Scientist: The target is a DNA-binding GntR family transcriptional regulator from Actinomycetes, possibly a single domain of it.

The target's sequence is: MIKWEPKYRYEEVADDLRERIHSGEFPPRTAIPAIPRIMQQYEVGRNTALHAVAVLAEEGLVVIKRSQGTFVVPPEDRPA

The starting minibinder, 73 residues long, is: SRTERRFRRLAAEQYALLREALAEGRNPPERQRRLSRILDELYEPAEEDSSLVSGLVEAFRSHDEVEAALAAQ

Predicted structure:
Amino acid sequence: MIKWEPKYRYEEVADDLRERIHSGEFPPRTAIPAIPRIMQQYEVGRNTALHAVAVLAEEGLVVIKRSQGTFVVPPEDRPA
Amino acid sequence: SRTERRFRRLAAEQYALLREALAEGRNPPERQRRLSRILDELYEPAEEDSSLVSGLVEAFRSHDEVEAALAAQ
């Protein structure tokens, strides 16, 4: 039986954004919500929002273009 | 490269500030503000060089670990 363990807020935000990307809410090559919108939508601070996005970028799911937004990587360009 | 050097300078400053917070057992508001700004500024080089994104994630994790350690005192 899996023991319960708490999640940090950034993990919850990253998990939810990942699910929204996989569900097709943000198609490949389109932007996910900007940092201020993420802060508002999830009621989190800037550091938490930035951390969540950085996790998705490390996974290869998004690319960060600070002045233009954060864009969903096409499935064929994601790491295996 | 210029991008990598900028990242390393910011990361070194973060490390020093986190070490100070642990040594003092507290993180006063001015240090908190500088640490928050450093995390925000680390995004710029990570945007230019995706190989730095893992380091960016580590910077956030290190920050969270120190905050947790201070809260446990």
């Amino acid at each position: 039986m899996i023991k319960w363990e708490p999640k940090y807020r950034y993990e919850e935000v990253a998990d939810d954004l990942r699910e929204r990307i996989h569900s097709g809410e943000f198609p490949p090559r389109t932007a996910i919500p900007a940092i201020p919108r993420i802060m508002q939508q999830y009621e989190v601070g800037r550091n938490t929002a930035l951390h969540a996005v950085a996790v998705l970028a490390e996974e290869g799911l998004v690319v960060i273009k600070r002045s233009q937004g954060t864009f969903v990587v096409p499935p064929e360009d994601r790491p295996a | 490269s210029r991008t990598e050097r900028r990242f390393r300078r910011l990361a070194a400053e973060q490390y020093a500030l986190l070490r100070e917070a642990l040594a003092e057992g507290r993180n006063p508001p001015e240090r908190q503000r500088r640490l928050s700004r450093i995390l925000d500024e680390l995004y710029e080089p990570a945007e230019e060089d995706s190989s730095l994104v893992s380091g960016l994630v580590e910077a956030f994790r290190s920050h969270d670990e120190v905050e947790a350690a201070l809260a446990a005192q």

Where does it sit?

Colleague: Binder helices 2 and 3 lie against a helical stretch of the target from Arg46 to Glu58, and reach the nearby strand and loop at Ile64 to Arg66. Every structure and outcome here is computed, not measured.

Scientist: Take p.Tyr43Phe with p.Val57Leu. Binder Tyr43 touches target Leu50 and Ile64 and hydrogen-bonds to the backbone of Leu50 and Ala54. Binder Val57 meets target Ala54 and Glu58. Does this design retain, exceed or fall short of the starting binding?

Colleague: It is predicted to fall short. Phe43 loses those hydrogen bonds but adds contact with target Arg66, Leu57 trades target Ala54 for Val55, and binder Ser54 loses its hydrogen bond to target Glu58. Either mutation could be responsible.

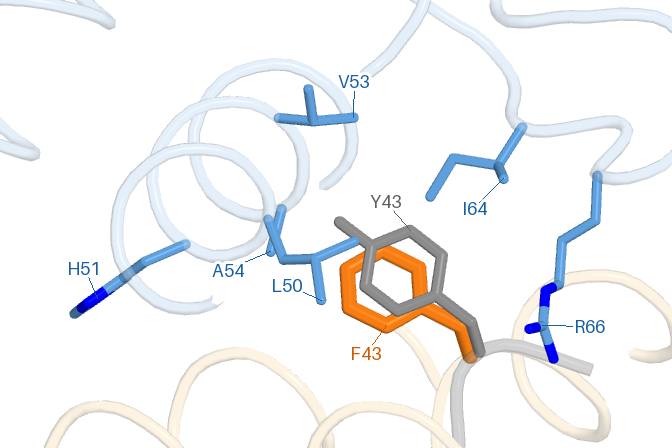
p.Tyr43Phe near target Leu50, Ala54 and Ile64, with the old side chain gray, the new one orange and target residues blue. Throughout, dashed lines are the polar contacts of just the one model drawn; the discussion ignores those that don't recur across predictions.

Scientist: Binder Ser36 hydrogen-bonds to target Asn47, and binder Phe60 rests against target Asn47, Leu50 and His51. With only p.Ser36His and p.Phe60Thr, would binding remain the same?

Colleague: No, predicted binding drops sharply, and the binder cannot be placed reliably. Threonine may leave a gap where the ring sits, or histidine may crowd target Asn47.

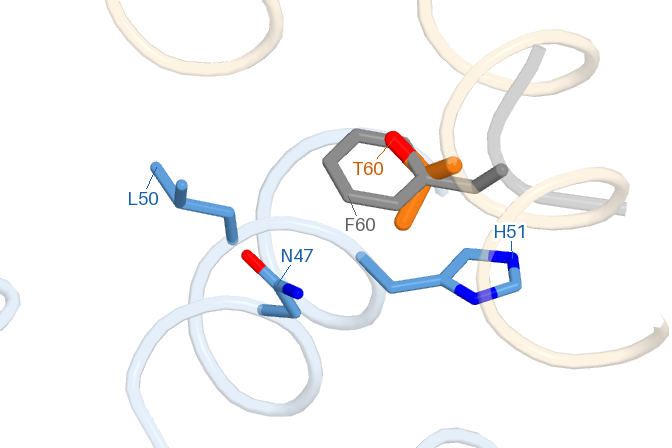
p.Phe60Thr beside target Asn47, Leu50 and His51.

Scientist: In which direction does p.Phe60Tyr, at that same patch, push binding?

Colleague: Downward, in the prediction. Tyr60 touches the same target residues, so the contacts don't explain the loss.

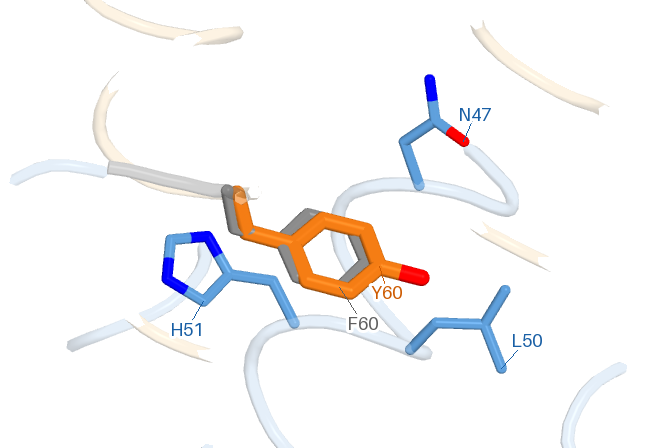
p.Phe60Tyr beside target Asn47, Leu50 and His51.

Scientist: Binder Glu47 lies against target Lys65 and Arg66, hydrogen-bonding to the latter's backbone. Does binding survive p.Glu47Ala intact?

Colleague: Yes, and it is predicted to improve greatly, making this the best design so far. Ala47 nestles against target Ile64 and Arg66, and binder Glu48 gains a salt bridge to that arginine, although binder Tyr43 loses its hydrogen bond to target Leu50. A small side chain probably lets the helix settle better.

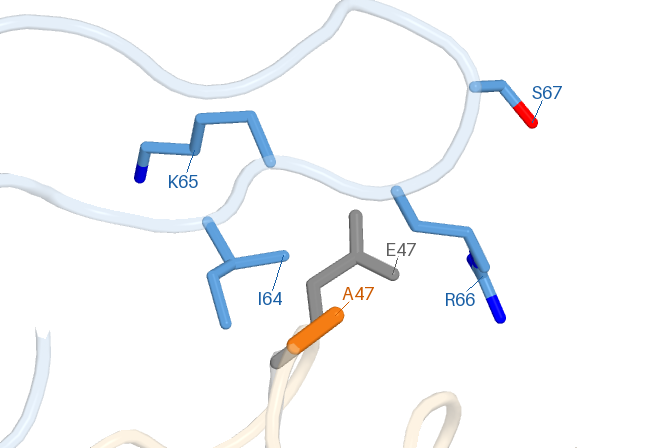
p.Glu47Ala near target Ile64, Lys65 and Arg66.

Scientist: Binder Asp40 and Glu48 form salt bridges with target Arg46 and Arg66, respectively. How does adding p.Asp40Leu and p.Glu48Gln compare with the best design so far?

Colleague: Its modelled binding falls short. Leu40 still touches target Arg46 and Gln48 grazes target Arg66, but both bridges go, as does binder Ser36's hydrogen bond. Binder Glu44 bridges to target Arg66 instead, apparently without making up the loss.

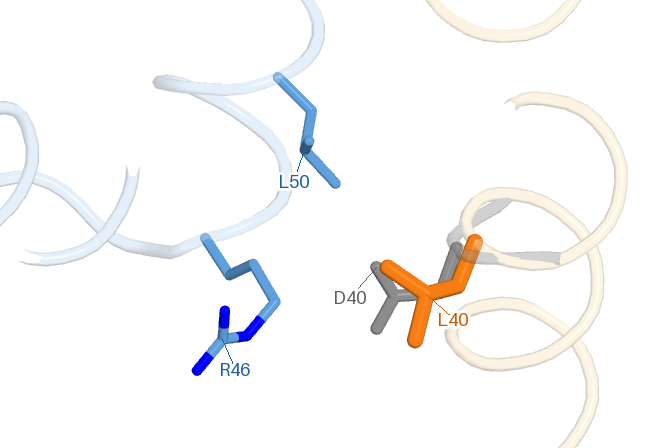
p.Asp40Leu near target Arg46 and Leu50.

Scientist: Binder Glu41 has no lasting contact with the target. If p.Glu41Gln were the only difference, would binding remain the same?

Colleague: Yes, it is expected to stay about the same. Gln41 also stays clear of the target, which probably explains why. The mutation isn't kept.

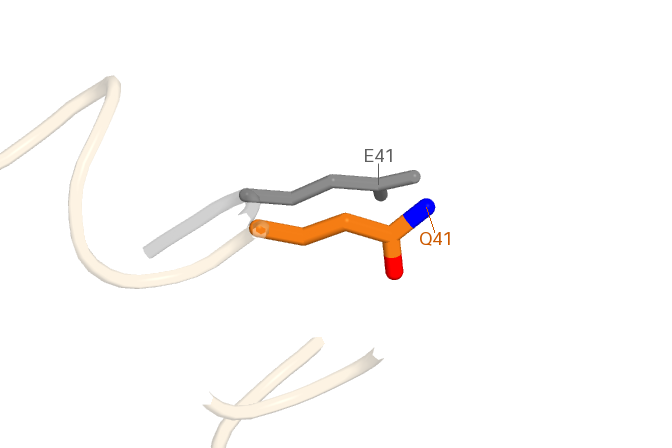
p.Glu41Gln, with no target residue close enough to draw.

Scientist: Which way does p.Glu48Phe push binding, given Glu48's salt bridge to target Arg66?

Colleague: Steeply downward, by the prediction, and no dependable bound arrangement emerges. Replacing the arginine's charge partner with a bulky, neutral ring is the likely cause.

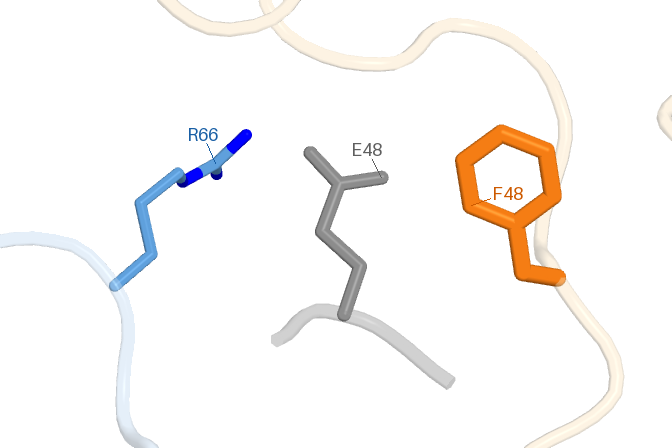
p.Glu48Phe laid onto the earlier design's pose, beside target Arg66.

Scientist: Binder Val53 sits against target Ala57 and Glu58. Does binding survive p.Val53His intact?

Colleague: No, it is predicted to weaken. His53 keeps both contacts and adds a hydrogen bond to target Ala57's backbone. However, binder Ser36 loses its bond to target Asn47, and binder Ala47 leaves target Arg66. The ring may shift the binder, so a local gain costs contacts elsewhere.

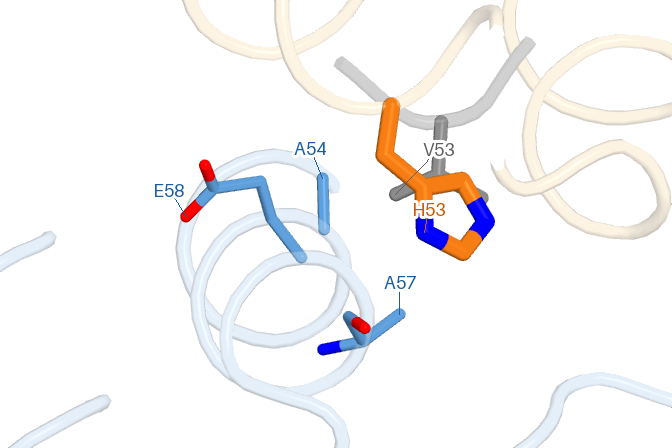
p.Val53His near target Ala54, Ala57 and Glu58.

Scientist: The mutation p.Glu48Asp shortens the acid paired with target Arg66. Does it retain, exceed or fall short of the best design so far?

Colleague: It roughly retains the predicted binding. Asp48 keeps the salt bridge, and binder Glu44 joins in, suggesting that charge matters more than length here. Glu48 stays.

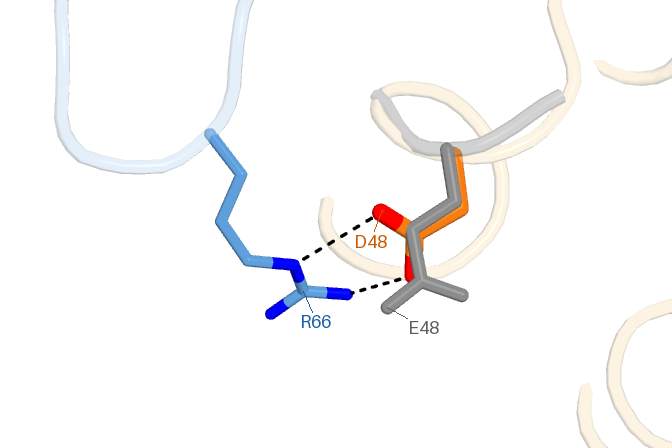
p.Glu48Asp beside target Arg66.

Scientist: And p.Asp40Glu lengthens the acid bridging to target Arg46. With that alone, would binding remain the same?

Colleague: No, computed binding increases, and Glu40 is carried forward. It touches target Arg46 without the salt bridge, while binder Ser36 gains a backbone hydrogen bond to target Asn47. The extra length may let helix 2 sit more favorably.

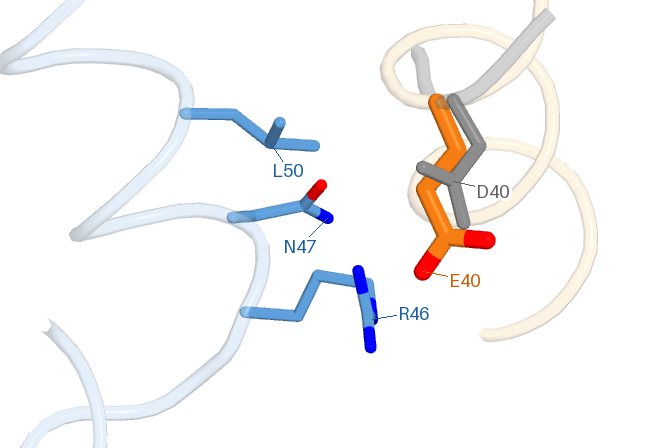
p.Asp40Glu near target Arg46, Asn47 and Leu50.

Scientist: In this design, binder Phe60 still meets target Asn47, Leu50 and His51. Where does p.Phe60Tyr push binding now?

Colleague: Essentially nowhere; the prediction stays put, and Phe60 remains. Tyr60 keeps those contacts and this time hydrogen-bonds to target Asn47. Finding a partner may offset the cost of bringing a hydroxyl into the interface.

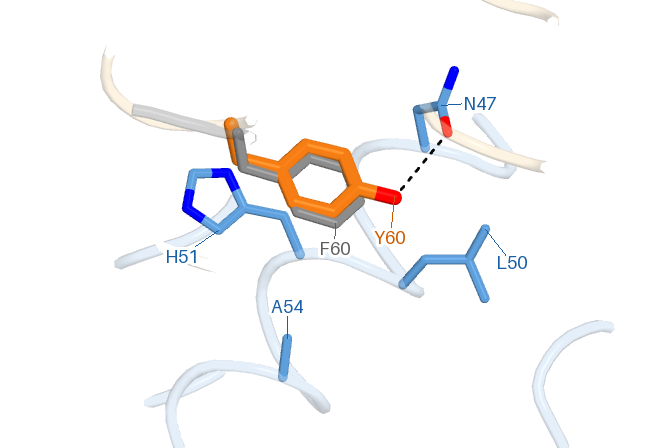
p.Phe60Tyr near target Asn47, Leu50, His51 and Ala54.

Scientist: Binder Glu40 touches target Arg46, and binder Asp64 touches target Tyr8. Does binding survive p.Glu40Val with p.Asp64His?

Colleague: Not intact; it is expected to weaken. Val40 still meets target Arg46, while His64 moves to target Tyr10 and His51, hydrogen-bonding to the latter. Valine's poor fit in helices or the loss of either acid could matter, but the effects can't be separated.

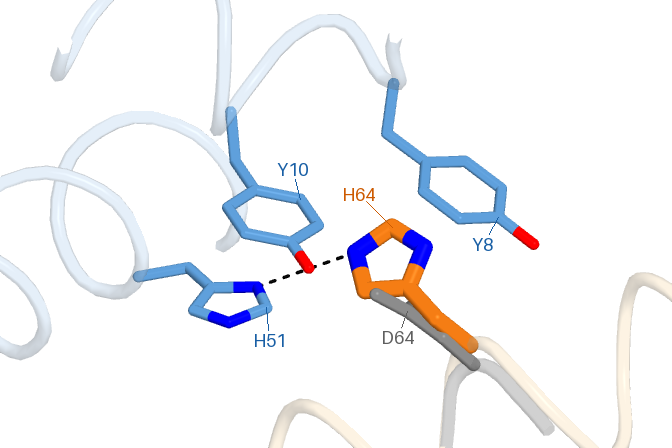
p.Asp64His near target Tyr8, Tyr10 and His51.

Scientist: Binder Ser36 has its backbone bond to target Asn47, and binder Val53 meets target Ala57 and Glu58. Does p.Ser36Ala with p.Val53Ile match, exceed or trail the best design so far?

Colleague: It exceeds it in predicted binding, and both mutations are kept. The contacts are unchanged, so they don't explain it. Alanine favors helices and isoleucine offers more nonpolar surface, so either might help.

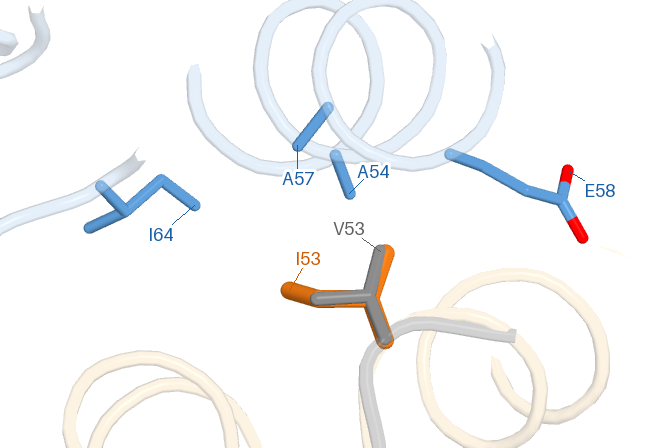
p.Val53Ile near target Ala54, Ala57 and Glu58.

Scientist: Binder Ser54 hydrogen-bonds to target Glu58. Would binding remain the same with only p.Ser54Pro?

Colleague: Yes, about the same in the prediction, and Ser54 stays. Pro54 only brushes target Glu58, while binder Glu44 gains a salt bridge to target Arg66. The hydrogen bond seems dispensable, and proline may be tolerated this early in helix 3.

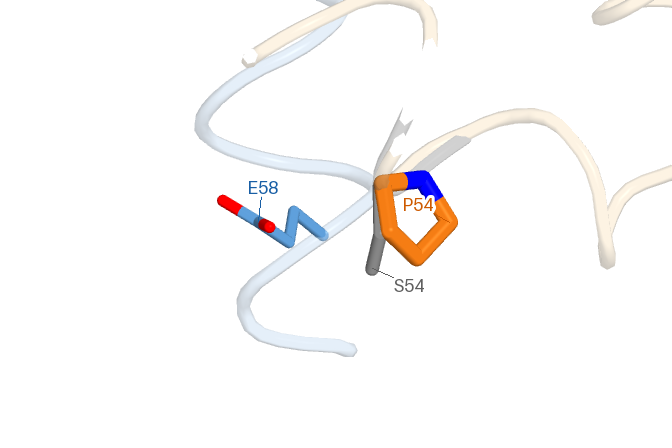
p.Ser54Pro beside target Glu58.

Scientist: Binder Glu40 now lies against target Arg46 and Leu50. In which direction does the reversal, p.Glu40Asp, push binding?

Colleague: Downward, as modelled. Asp40 regains the salt bridge to target Arg46 but loses Leu50, and binder Ala36 loses its backbone bond to target Asn47. Reach appears to be worth more here than the bridge.

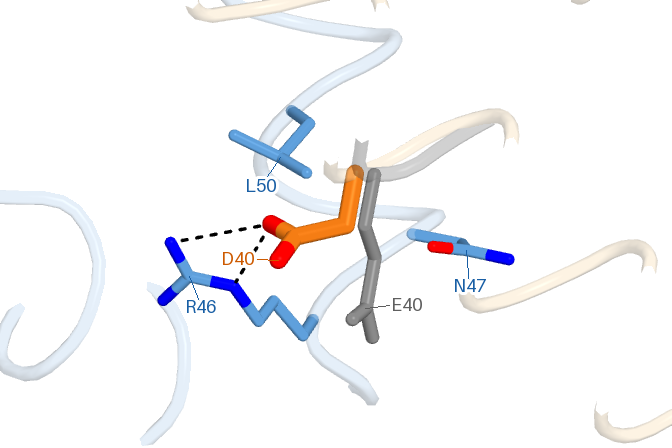
p.Glu40Asp near target Arg46, Asn47 and Leu50.

Scientist: Binder Leu39 just grazes target Asn47, and binder Ser54 bonds to target Glu58. Does binding survive p.Leu39Ser with p.Ser54Asn intact?

Colleague: No, it is predicted to weaken greatly. Ser39 still grazes target Asn47, Asn54 touches target Glu58 without bonding, and binder Ala36's backbone bond goes. A new salt bridge from binder Glu40 to target Arg46 and a hydrogen bond from binder Asp64 to target His51 don't compensate. Leu39 may support the binder's own fold, though this pair can't establish that.

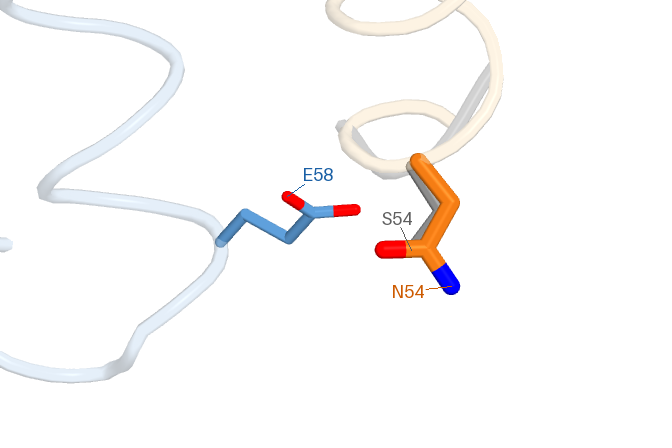
p.Ser54Asn beside target Glu58.

Scientist: Binder Asp64 only skims target Tyr8, Tyr10 and His51. Does p.Asp64Gly retain, exceed or fall short of the current binding?

Colleague: It falls far short in the prediction, with no reliable placement on the target. Such light contacts hardly explain that; glycine's flexibility may destabilize helix 3.

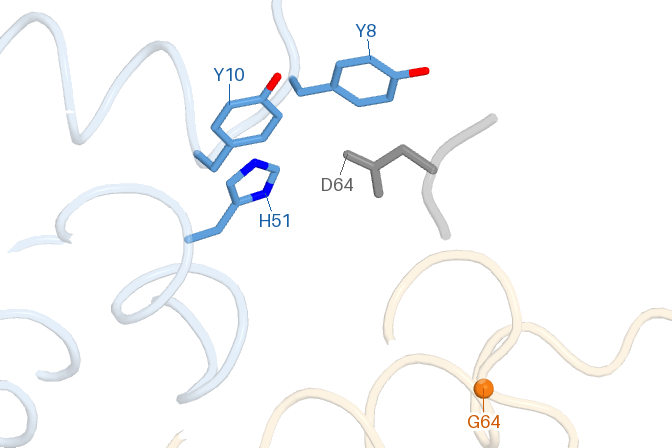
p.Asp64Gly laid onto the earlier design's pose, near target Tyr8, Tyr10 and His51.

Scientist: Binder Tyr43 now rests on target Leu50 and Ile64 without hydrogen bonds. If p.Tyr43Phe were the only difference, would binding remain the same?

Colleague: Yes, modelled binding is about the same, and Tyr43 stays. Phe43 keeps both contacts, so the ring seems sufficient. That casts suspicion on p.Val57Leu in the earlier pairing, although the tyrosine makes hydrogen bonds in the starting design and may matter more there.

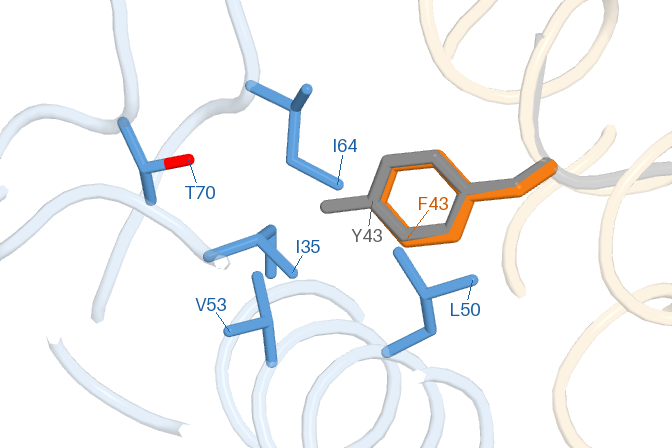
p.Tyr43Phe among target Ile35, Leu50, Val53, Ile64 and Thr70.

Scientist: Binder Glu44 makes only glancing contact with target Arg66. Which way does p.Glu44Tyr push binding?

Colleague: Downward, by the prediction. Tyr44 leans on target Arg66, and binder Glu48 loses its close packing there, though binder Glu40 gains a salt bridge to target Arg46. The ring may compete with Glu48 for space.

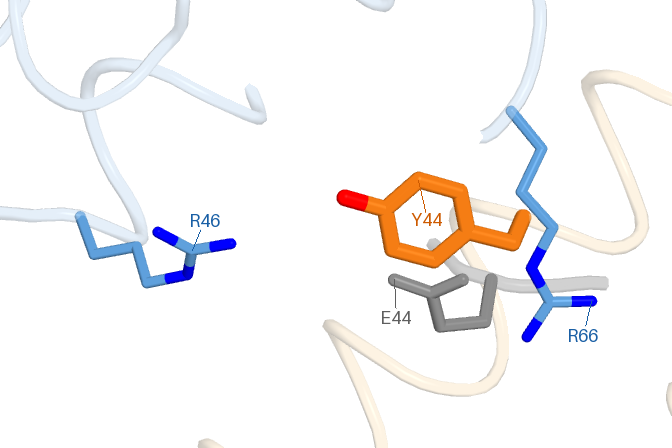
p.Glu44Tyr near target Arg46 and Arg66.

Scientist: Which design is best overall?

Colleague: The one carrying p.Ser36Ala, p.Asp40Glu, p.Glu47Ala and p.Val53Ile. Its predicted binding is far better than the start's, and its interface is modelled with confidence.

Its sequence is: SRTERRFRRLAAEQYALLREALAEGRNPPERQRRLARILEELYEPAAEDSSLISGLVEAFRSHDEVEAALAAQ

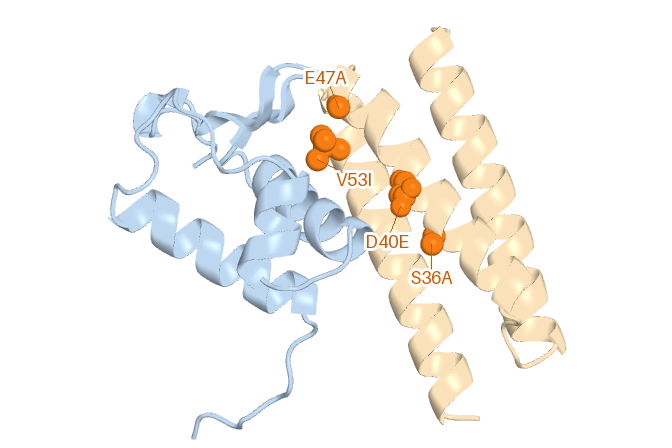
The final complex, with the target pale blue, the binder pale orange and side chains that differ from the start as orange spheres.

Scientist: So what does this target want from a binder?

Colleague: On binder helix 2, the predictions favor a small Ala47 against target Ile64 and Arg66, and an acid at 48 to pair with that arginine. They prefer glutamate to aspartate at 40, beside target Arg46 and Leu50, and accept tyrosine or phenylalanine at 43, over target Leu50 and Ile64.

On helix 3, they favor Phe60 against target Asn47, Leu50 and His51, with nonpolar Ile53, Leu56 and Val57 covering the patch of target Ala54, Ala57 and Glu58. Support for binder Ile53 comes only jointly with Ala36, whose backbone bonds to target Asn47.

They disfavor aromatic rings at binder positions 44 and 48, histidine at 53 and glycine at 64, and suggest caution about shrinking Leu39 or Phe60. An added hydrogen bond or salt bridge does not reliably improve predicted binding, especially when the bond between binder position 36 and target Asn47 is lost in exchange.